# Fitting a minibinder to a Death on curing protein

A binder at this site faces a mixed chemical problem. The target, a Death on curing protein from Halobacteriales, presents helical leucines ringed by aspartates and glutamates. Its partner has to cover greasy side chains while accommodating the negative charge beside them.

Target sequence: MTDLDYPDAETIHTLHADIVVSDADTEPGVHSSADVESALEYIRGRGFFGQGPETIHEKAAHLMRLLVANHPYVDGNKRTALNTVELFYLLNGYHFAYEDESIRTILKEFAIQEQAVNIEHVIEYCRTHAVPED

Starting minibinder, 85 residues: MSRRRRSRFIWKAALLLLAKQSAEKVYRRFLLFLLQYYRARGENDPERAAREARELEELVERAGGDREAIRRIIERRLDRYFKNL

Modelled complex:
Amino acid sequence: MTDLDYPDAETIHTLHADIVVSDADTEPGVHSSADVESALEYIRGRGFFGQGPETIHEKAAHLMRLLVANHPYVDGNKRTALNTVELFYLLNGYHFAYEDESIRTILKEFAIQEQAVNIEHVIEYCRTHAVPED
Amino acid sequence: MSRRRRSRFIWKAALLLLAKQSAEKVYRRFLLFLLQYYRARGENDPERAAREARELEELVERAGGDREAIRRIIERRLDRYFKNL
Repeated sequence: MTDLDYPDAETIHTLHADIVVSDADTEPGVHSSADVESALEYIRGRGFFGQGPETIHEKAAHLMRLLVANHPYVDGNKRTALNTVELFYLLNGYHFAYEDESIRTILKEFAIQEQAVNIEHVIEYCRTHAVPED
Repeated sequence: MSRRRRSRFIWKAALLLLAKQSAEKVYRRFLLFLLQYYRARGENDPERAAREARELEELVERAGGDREAIRRIIERRLDRYFKNL
């Protein structure tokens, strides 16, 4: 059983704020802090009795999904979700070596029609692109 | 495939988050950063990396939970390495 280090809502909000400051075309604002908290609760594996994502790669894929699809911010949800997954992997000794076109497609599909996305494909993408740090 | 470097603010966020948990976790993660930093410069000096990571750990510990002081400490230390040309 591996103990993982997780982002918290304050840290995710800070990543979002940094994105807003760094990109003049990104509107500031939070629609729902509760949606950020809910995404974090889901991935922490607090689903006793085997509910919810188990591996770091399952957790990463679902974190990305929830932060995009639930749209907790006025703007910048896709970049915030990606940076949050990068942070999550870093906290746990991985580098997320994603490809720009592939990740852009995944994030767009989560934003447009989450229910149509094959989450198992995204989990596999995360698994194959999460490189252990030495 | 991709050799994308992590941005300064991802490292900042990681170290700030870990500082809420313990200064030891800051040491361990910053050591990783420093080992990568010196390796990229053609240096193989893990003792220097460890020494510098311990310096950050001590500064975080002495800040005693003062979140603004910890933020400034971490930002100042990261600036030393991200502003190198």

All structures and outcomes here come from computational prediction, not measurement. Each step altered the binder's parent sequence, the best design so far, and was compared with it.

## Step 1: K20R and A50R

Lys20, in the binder's first helix, formed salt bridges with target Asp8 and Glu10, while Ala50 in helix 3 made no lasting contact. With K20R and A50R in place, predicted binding was stronger, and this became the parent sequence.

Arg20 kept the bridges and added a hydrogen bond to target Thr11, and binder Arg67 paired with target Glu10. Arg50 stayed off the interface. Arginine's broad guanidinium group may suit this acidic patch, though the substitutions were not separated.

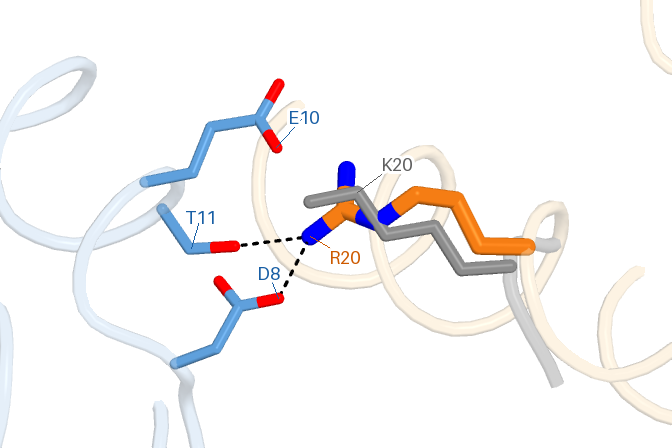
K20R beside target Asp8, Glu10 and Thr11, with the old side chain gray, the new one orange and the target's residues blue. In every panel, a dashed line is a polar contact in that particular model; the text goes by what most predictions agree on, which may be fewer bonds.

## Step 2: R6Y and L32P

Binder loop residue Arg6 grazed target Glu86, and Leu32 in helix 2 rested against target Glu133. R6Y with L32P was predicted to bind about as well as the parent sequence, which was retained.

Tyr6 lay against target Glu86, Leu90 and His95 and hydrogen-bonded to the backbone of Tyr94 and Phe96. Pro32 only brushed target Glu133 and Asp134, so gains and losses may have cancelled.

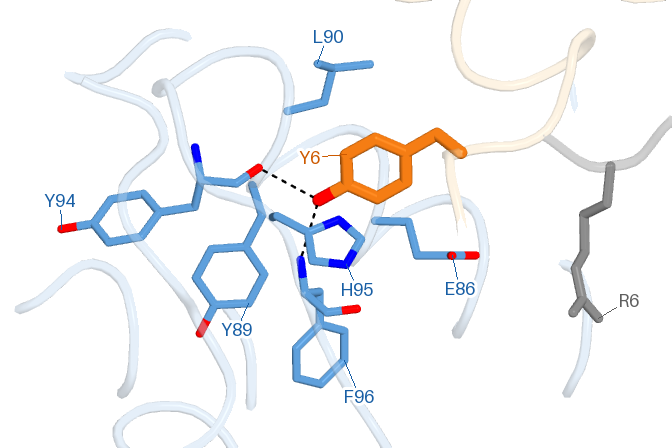
R6Y near target Glu86, Leu90, Tyr94, His95 and Phe96, with the old binder overlaid on the new pose.

## Step 3: R20N

Binder Arg20 engaged target Asp8, Glu10 and Thr11. Our calculations indicated that R20N disfavored complex formation, and it was dropped.

Asn20 found no steady partner. Short and neutral, it probably lacked both the reach and the charge that lysine and arginine offered.

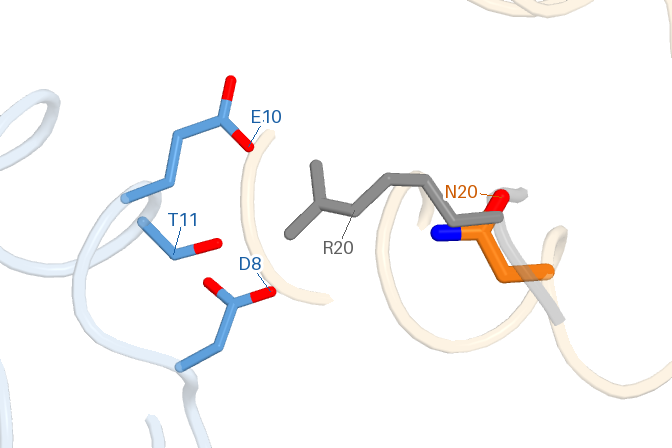
R20N beside target Asp8, Glu10 and Thr11.

## Step 4: F9K and K25H

Phe9 in binder helix 1 leaned on target Asp18 and Ser22, and Lys25 in helix 2 paired with target Asp5. The predicted call on F9K with K25H was greatly reduced binding, so neither was kept.

The variant could not be placed reliably on the target. Losing the aromatic ring, the salt bridge or both could be responsible.

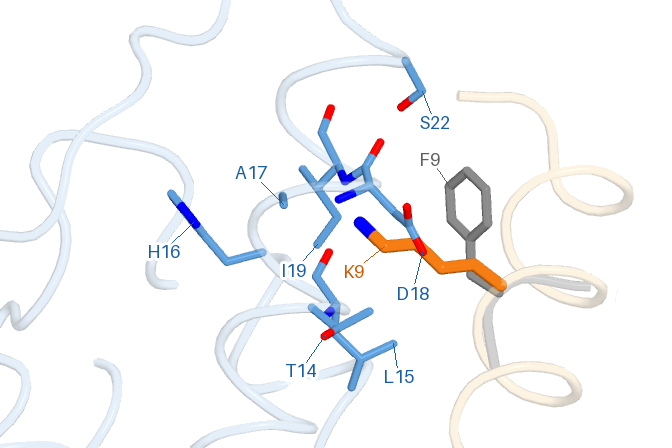
F9K near target Asp18, Ile19 and Ser22, with the variant overlaid on the earlier design's pose.

## Step 5: R3A

Arg3, in the binder's N-terminal loop, had no persistent target contact. R3A seemed to leave predicted affinity where it was, and the parent sequence stood.

Ala3 was equally unengaged, suggesting that this side chain contributed little.

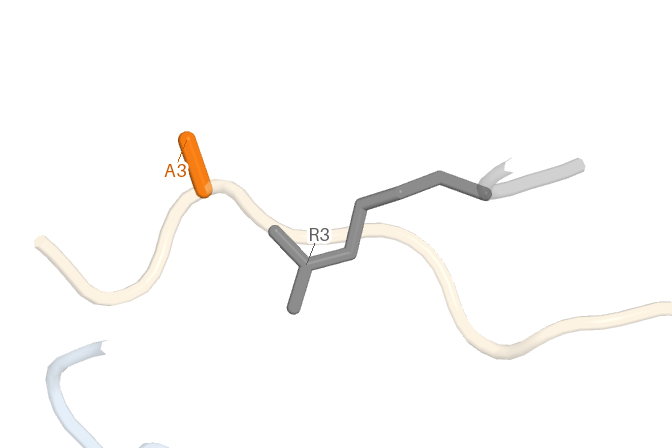
R3A, with the old binder overlaid on the new pose and no target residue near enough to draw.

## Step 6: L17E and L32N

Leu17 in binder helix 1 touched target Leu91, and Leu32 touched target Glu133. When L17E and L32N were introduced, the modelled complex was weaker, and the pair was discarded.

Glu17 met target Pro7 and Leu91 and hydrogen-bonded to Thr11, but sat close to Asp8. Charge repulsion is a plausible cost, as is Asn32's loss of contact.

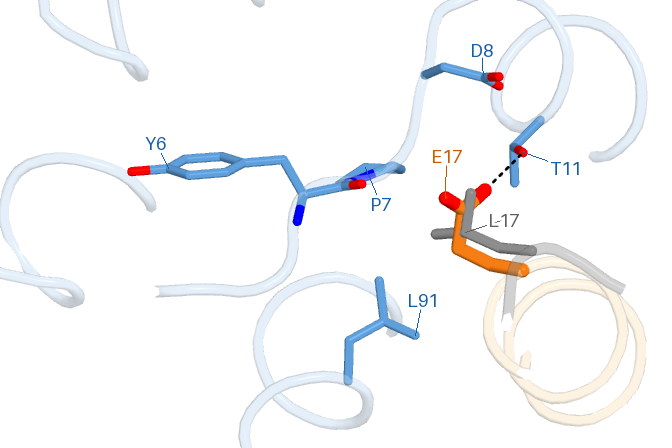
L17E among target Pro7, Asp8, Thr11 and Leu91.

## Step 7: R6I

Binder Arg6 lay at the fringe of target Glu86. With R6I in place, computed binding was weaker than for the parent sequence, so arginine stayed.

Ile6 nestled against target Leu90 and His95, but binder Ala13, Arg20 and Arg29 lost interactions with target Leu15, Thr11 and Leu91, respectively. The local gain apparently did not repay those losses.

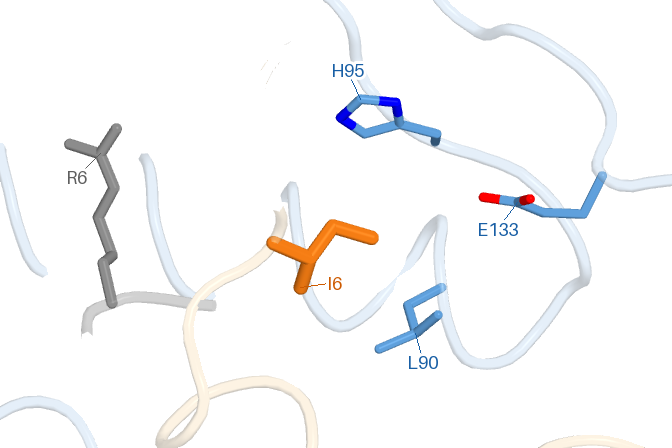
R6I near target Leu90, His95 and Glu133, with the old binder overlaid on the new pose.

## Step 8: A14R and L17K

Ala14 in binder helix 1 skimmed target Leu87, Leu90 and Leu91, while Leu17 rested on Leu91. A14R with L17K was predicted to make a far poorer binder and was set aside.

No dependable pose emerged. Long, charged side chains may fit badly against these leucines, but neither substitution can be blamed individually.

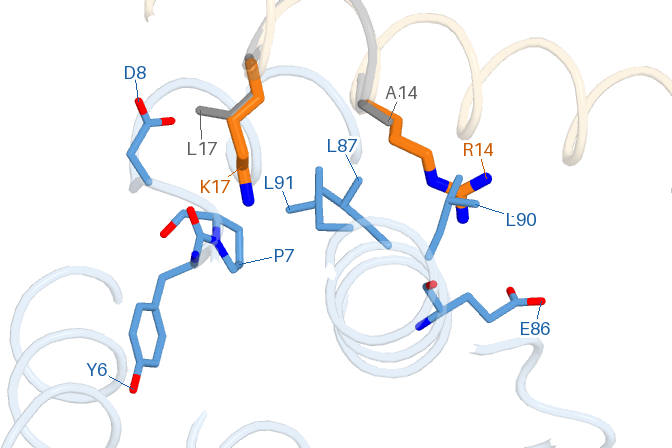
A14R and L17K near target Asp8, Leu87, Leu90 and Leu91, with the variant overlaid on the earlier design's pose.

## Step 9: F9Y

Binder Phe9 lay across target Asp18 and Ser22. Our calculations indicated that F9Y was roughly neutral toward complex formation, and it was not adopted.

Tyr9 covered the same residues, so the ring probably mattered more than the added hydroxyl.

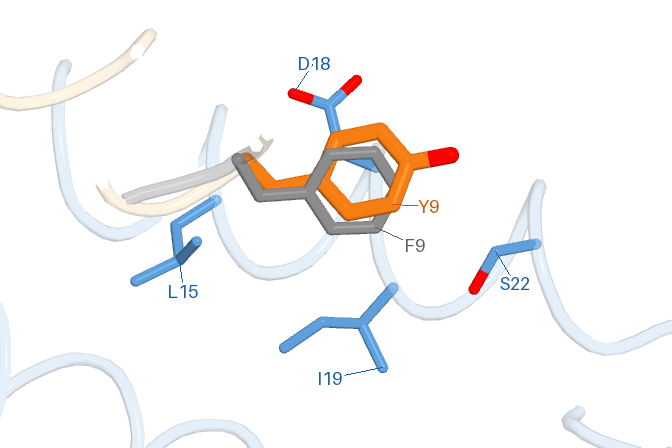
F9Y beside target Leu15, Asp18, Ile19 and Ser22.

## Step 10: A13Y and R29W

Ala13 in binder helix 1 sat against target Leu15 and Leu87. Arg29 in helix 2 touched target Leu90 and hydrogen-bonded to the backbone there and at Leu91. For A13Y with R29W, the prediction was sharply reduced binding, and both were dropped.

Tyr13 spread over target Thr11, Thr14, Leu15 and Asp18, hydrogen-bonding to Asp18 but leaving Leu87. Trp29 touched target Leu91 without the backbone bonds. Either bulky ring might have disturbed the fit.

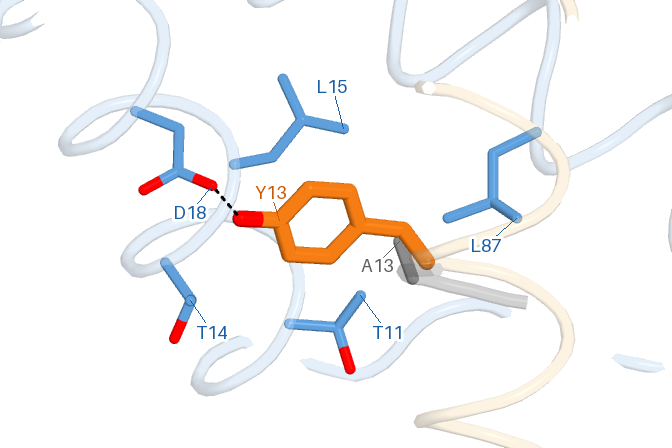
A13Y among target Thr11, Thr14, Leu15, Asp18 and Leu87.

## Step 11: I10Y and W11V

In binder helix 1, Ile10 contacted target Glu86 and Leu87, and Trp11 covered target Leu90. I10Y with W11V seemed to leave predicted affinity much lower, so the parent sequence remained.

Tyr10 hydrogen-bonded to target Asn83 and Glu86 but left Leu87, and Val11 scarcely reached Leu90. Binder Lys12 also lost its salt bridge to target Asp18. The new polar contacts probably could not replace the lost hydrophobic cover.

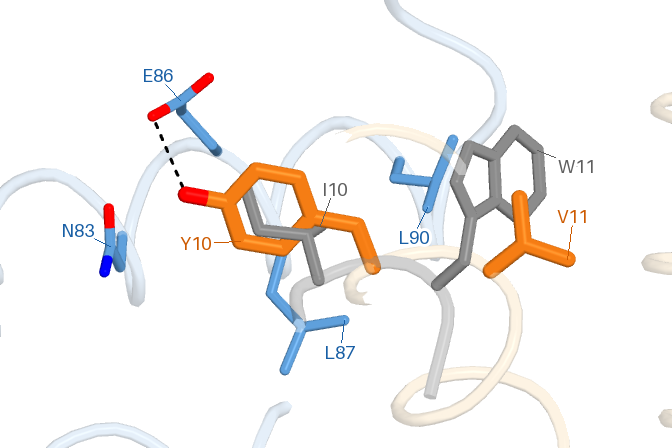
I10Y and W11V beside target Asn83, Glu86, Leu87 and Leu90.

## Step 12: L17H

Binder Leu17 leaned against target Leu91. When L17H was introduced, the modelled complex was tighter, and this became the parent sequence.

His17 kept the Leu91 contact and hydrogen-bonded to target Asp5. Binder Gln21 also bonded to Asp5, while Lys25 lost its bridge there. Histidine may suit this boundary because its largely uncharged ring can both lie on a leucine and donate a hydrogen bond.

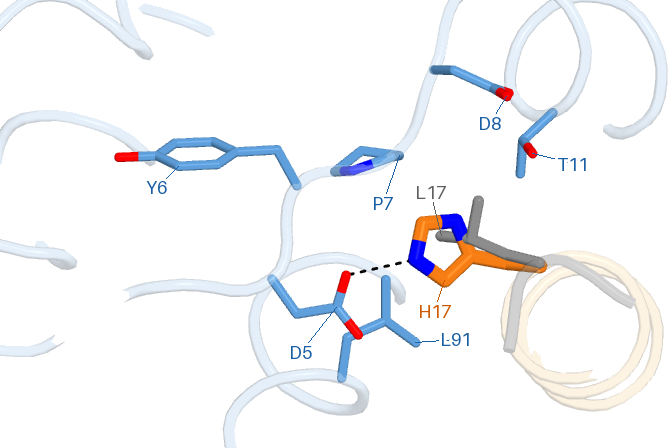
L17H near target Asp5, Pro7 and Leu91.

## Step 13: L18F

Leu18 in binder helix 1 also touched target Leu91. With L18F in place, predicted binding was about the same, and leucine was retained.

Phe18 made the same contact, while binder Arg29 lost its backbone bond to target Leu90. The larger hydrophobe apparently offered no net gain.

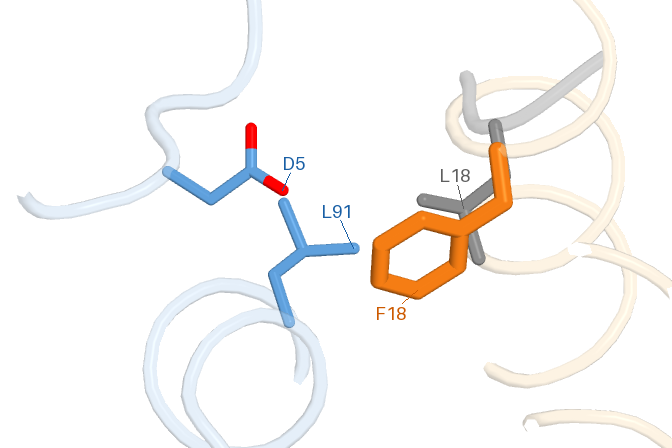
L18F beside target Asp5 and Leu91.

## Step 14: A13L

Binder Ala13 sat against target Leu87. A13L was predicted to give a poorer binder than the parent sequence and was discarded.

Leu13 touched target Thr11, Thr14 and Leu15 instead. Binder Phe9 slipped off target Ile19 and Ser22, and Lys12 lost its bridge to target Asp18. As with tyrosine, extra bulk here may have displaced the helix.

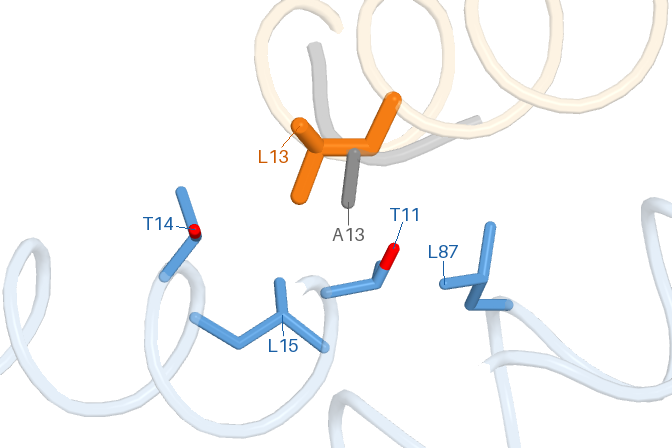
A13L among target Thr11, Thr14, Leu15 and Leu87.

## Step 15: W11Y

Binder Trp11 rested on target Leu90. Our calculations indicated that W11Y made little difference to complex formation, so tryptophan stayed.

Tyr11 preserved the contact that valine had nearly lost, suggesting that either aromatic ring was large enough.

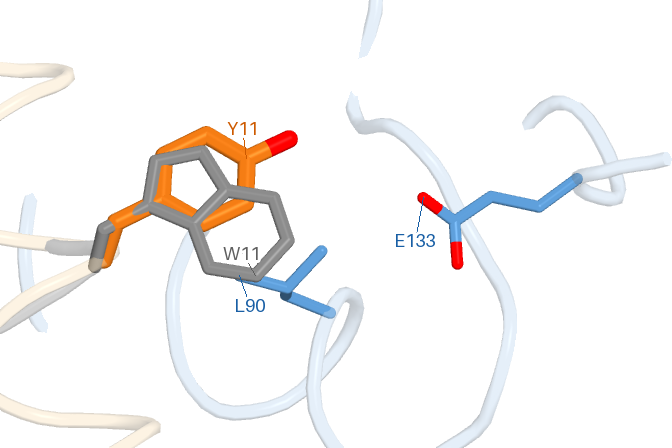
W11Y near target Leu90 and Glu133.

## Step 16: R29M

Binder Arg29 touched target Leu90 and Leu91 and hydrogen-bonded to the Leu90 backbone. The predicted call on R29M was enhanced binding, and it was carried forward.

Met29 simply lay against target Leu90, so the contacts alone do not explain the gain. A flexible, uncharged chain may sit more easily by these leucines than charged arginine or rigid tryptophan.

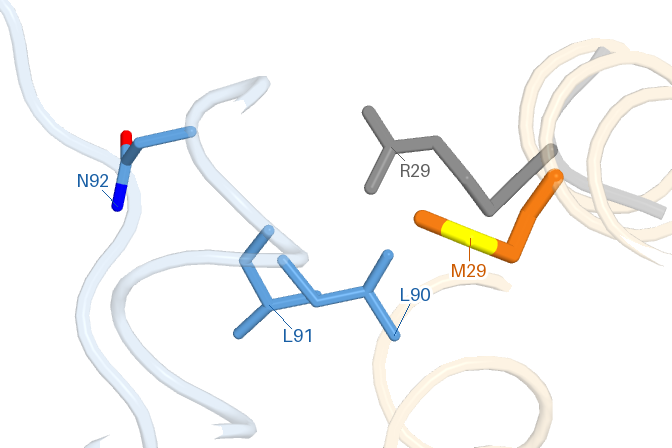
R29M beside target Leu90, Leu91 and Asn92.

## What this target wants from a binder

The best design combined K20R, A50R, L17H and R29M. It had a confidently modelled interface and was predicted to bind far better than the starting design.

Final sequence: MSRRRRSRFIWKAALLHLARQSAEKVYRMFLLFLLQYYRARGENDPERARREARELEELVERAGGDREAIRRIIERRLDRYFKNL

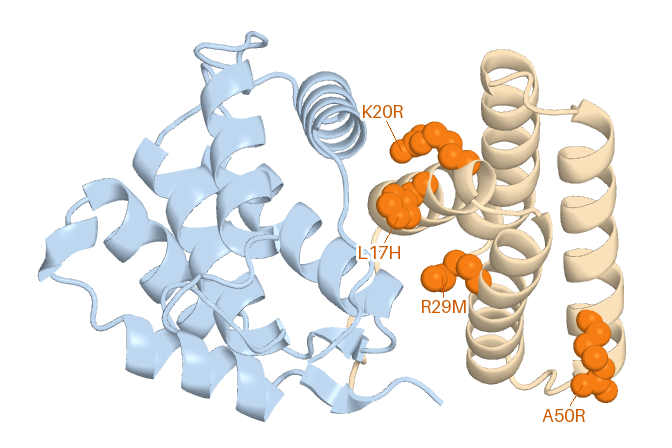
The final complex, with the target pale blue, the binder pale orange and side chains that differ from the start as orange spheres.

The predictions favor a hydrophobic face over target Leu15, Leu87, Leu90 and Leu91. On the binder, that means isoleucine at position 10, small residues at 13 and 14, leucine or phenylalanine at 18, and methionine at 29. Aromatic rings suit 9 and 11, although the evidence against alternatives at 9, 10, 11 and 14 comes from paired substitutions.

At the acidic rim, they favor histidine at binder position 17 for target Asp5 and a long, positive side chain at 20 for target Asp8. Binder Lys12 and Arg67 supplied further modelled salt bridges, to target Asp18 and Glu10.

They disfavor bulk at binder position 13, a short neutral residue at 20 and isoleucine at 6. More tentatively, they argue against charge at 14 or 17 and against uncovering the target's leucines to gain hydrogen bonds.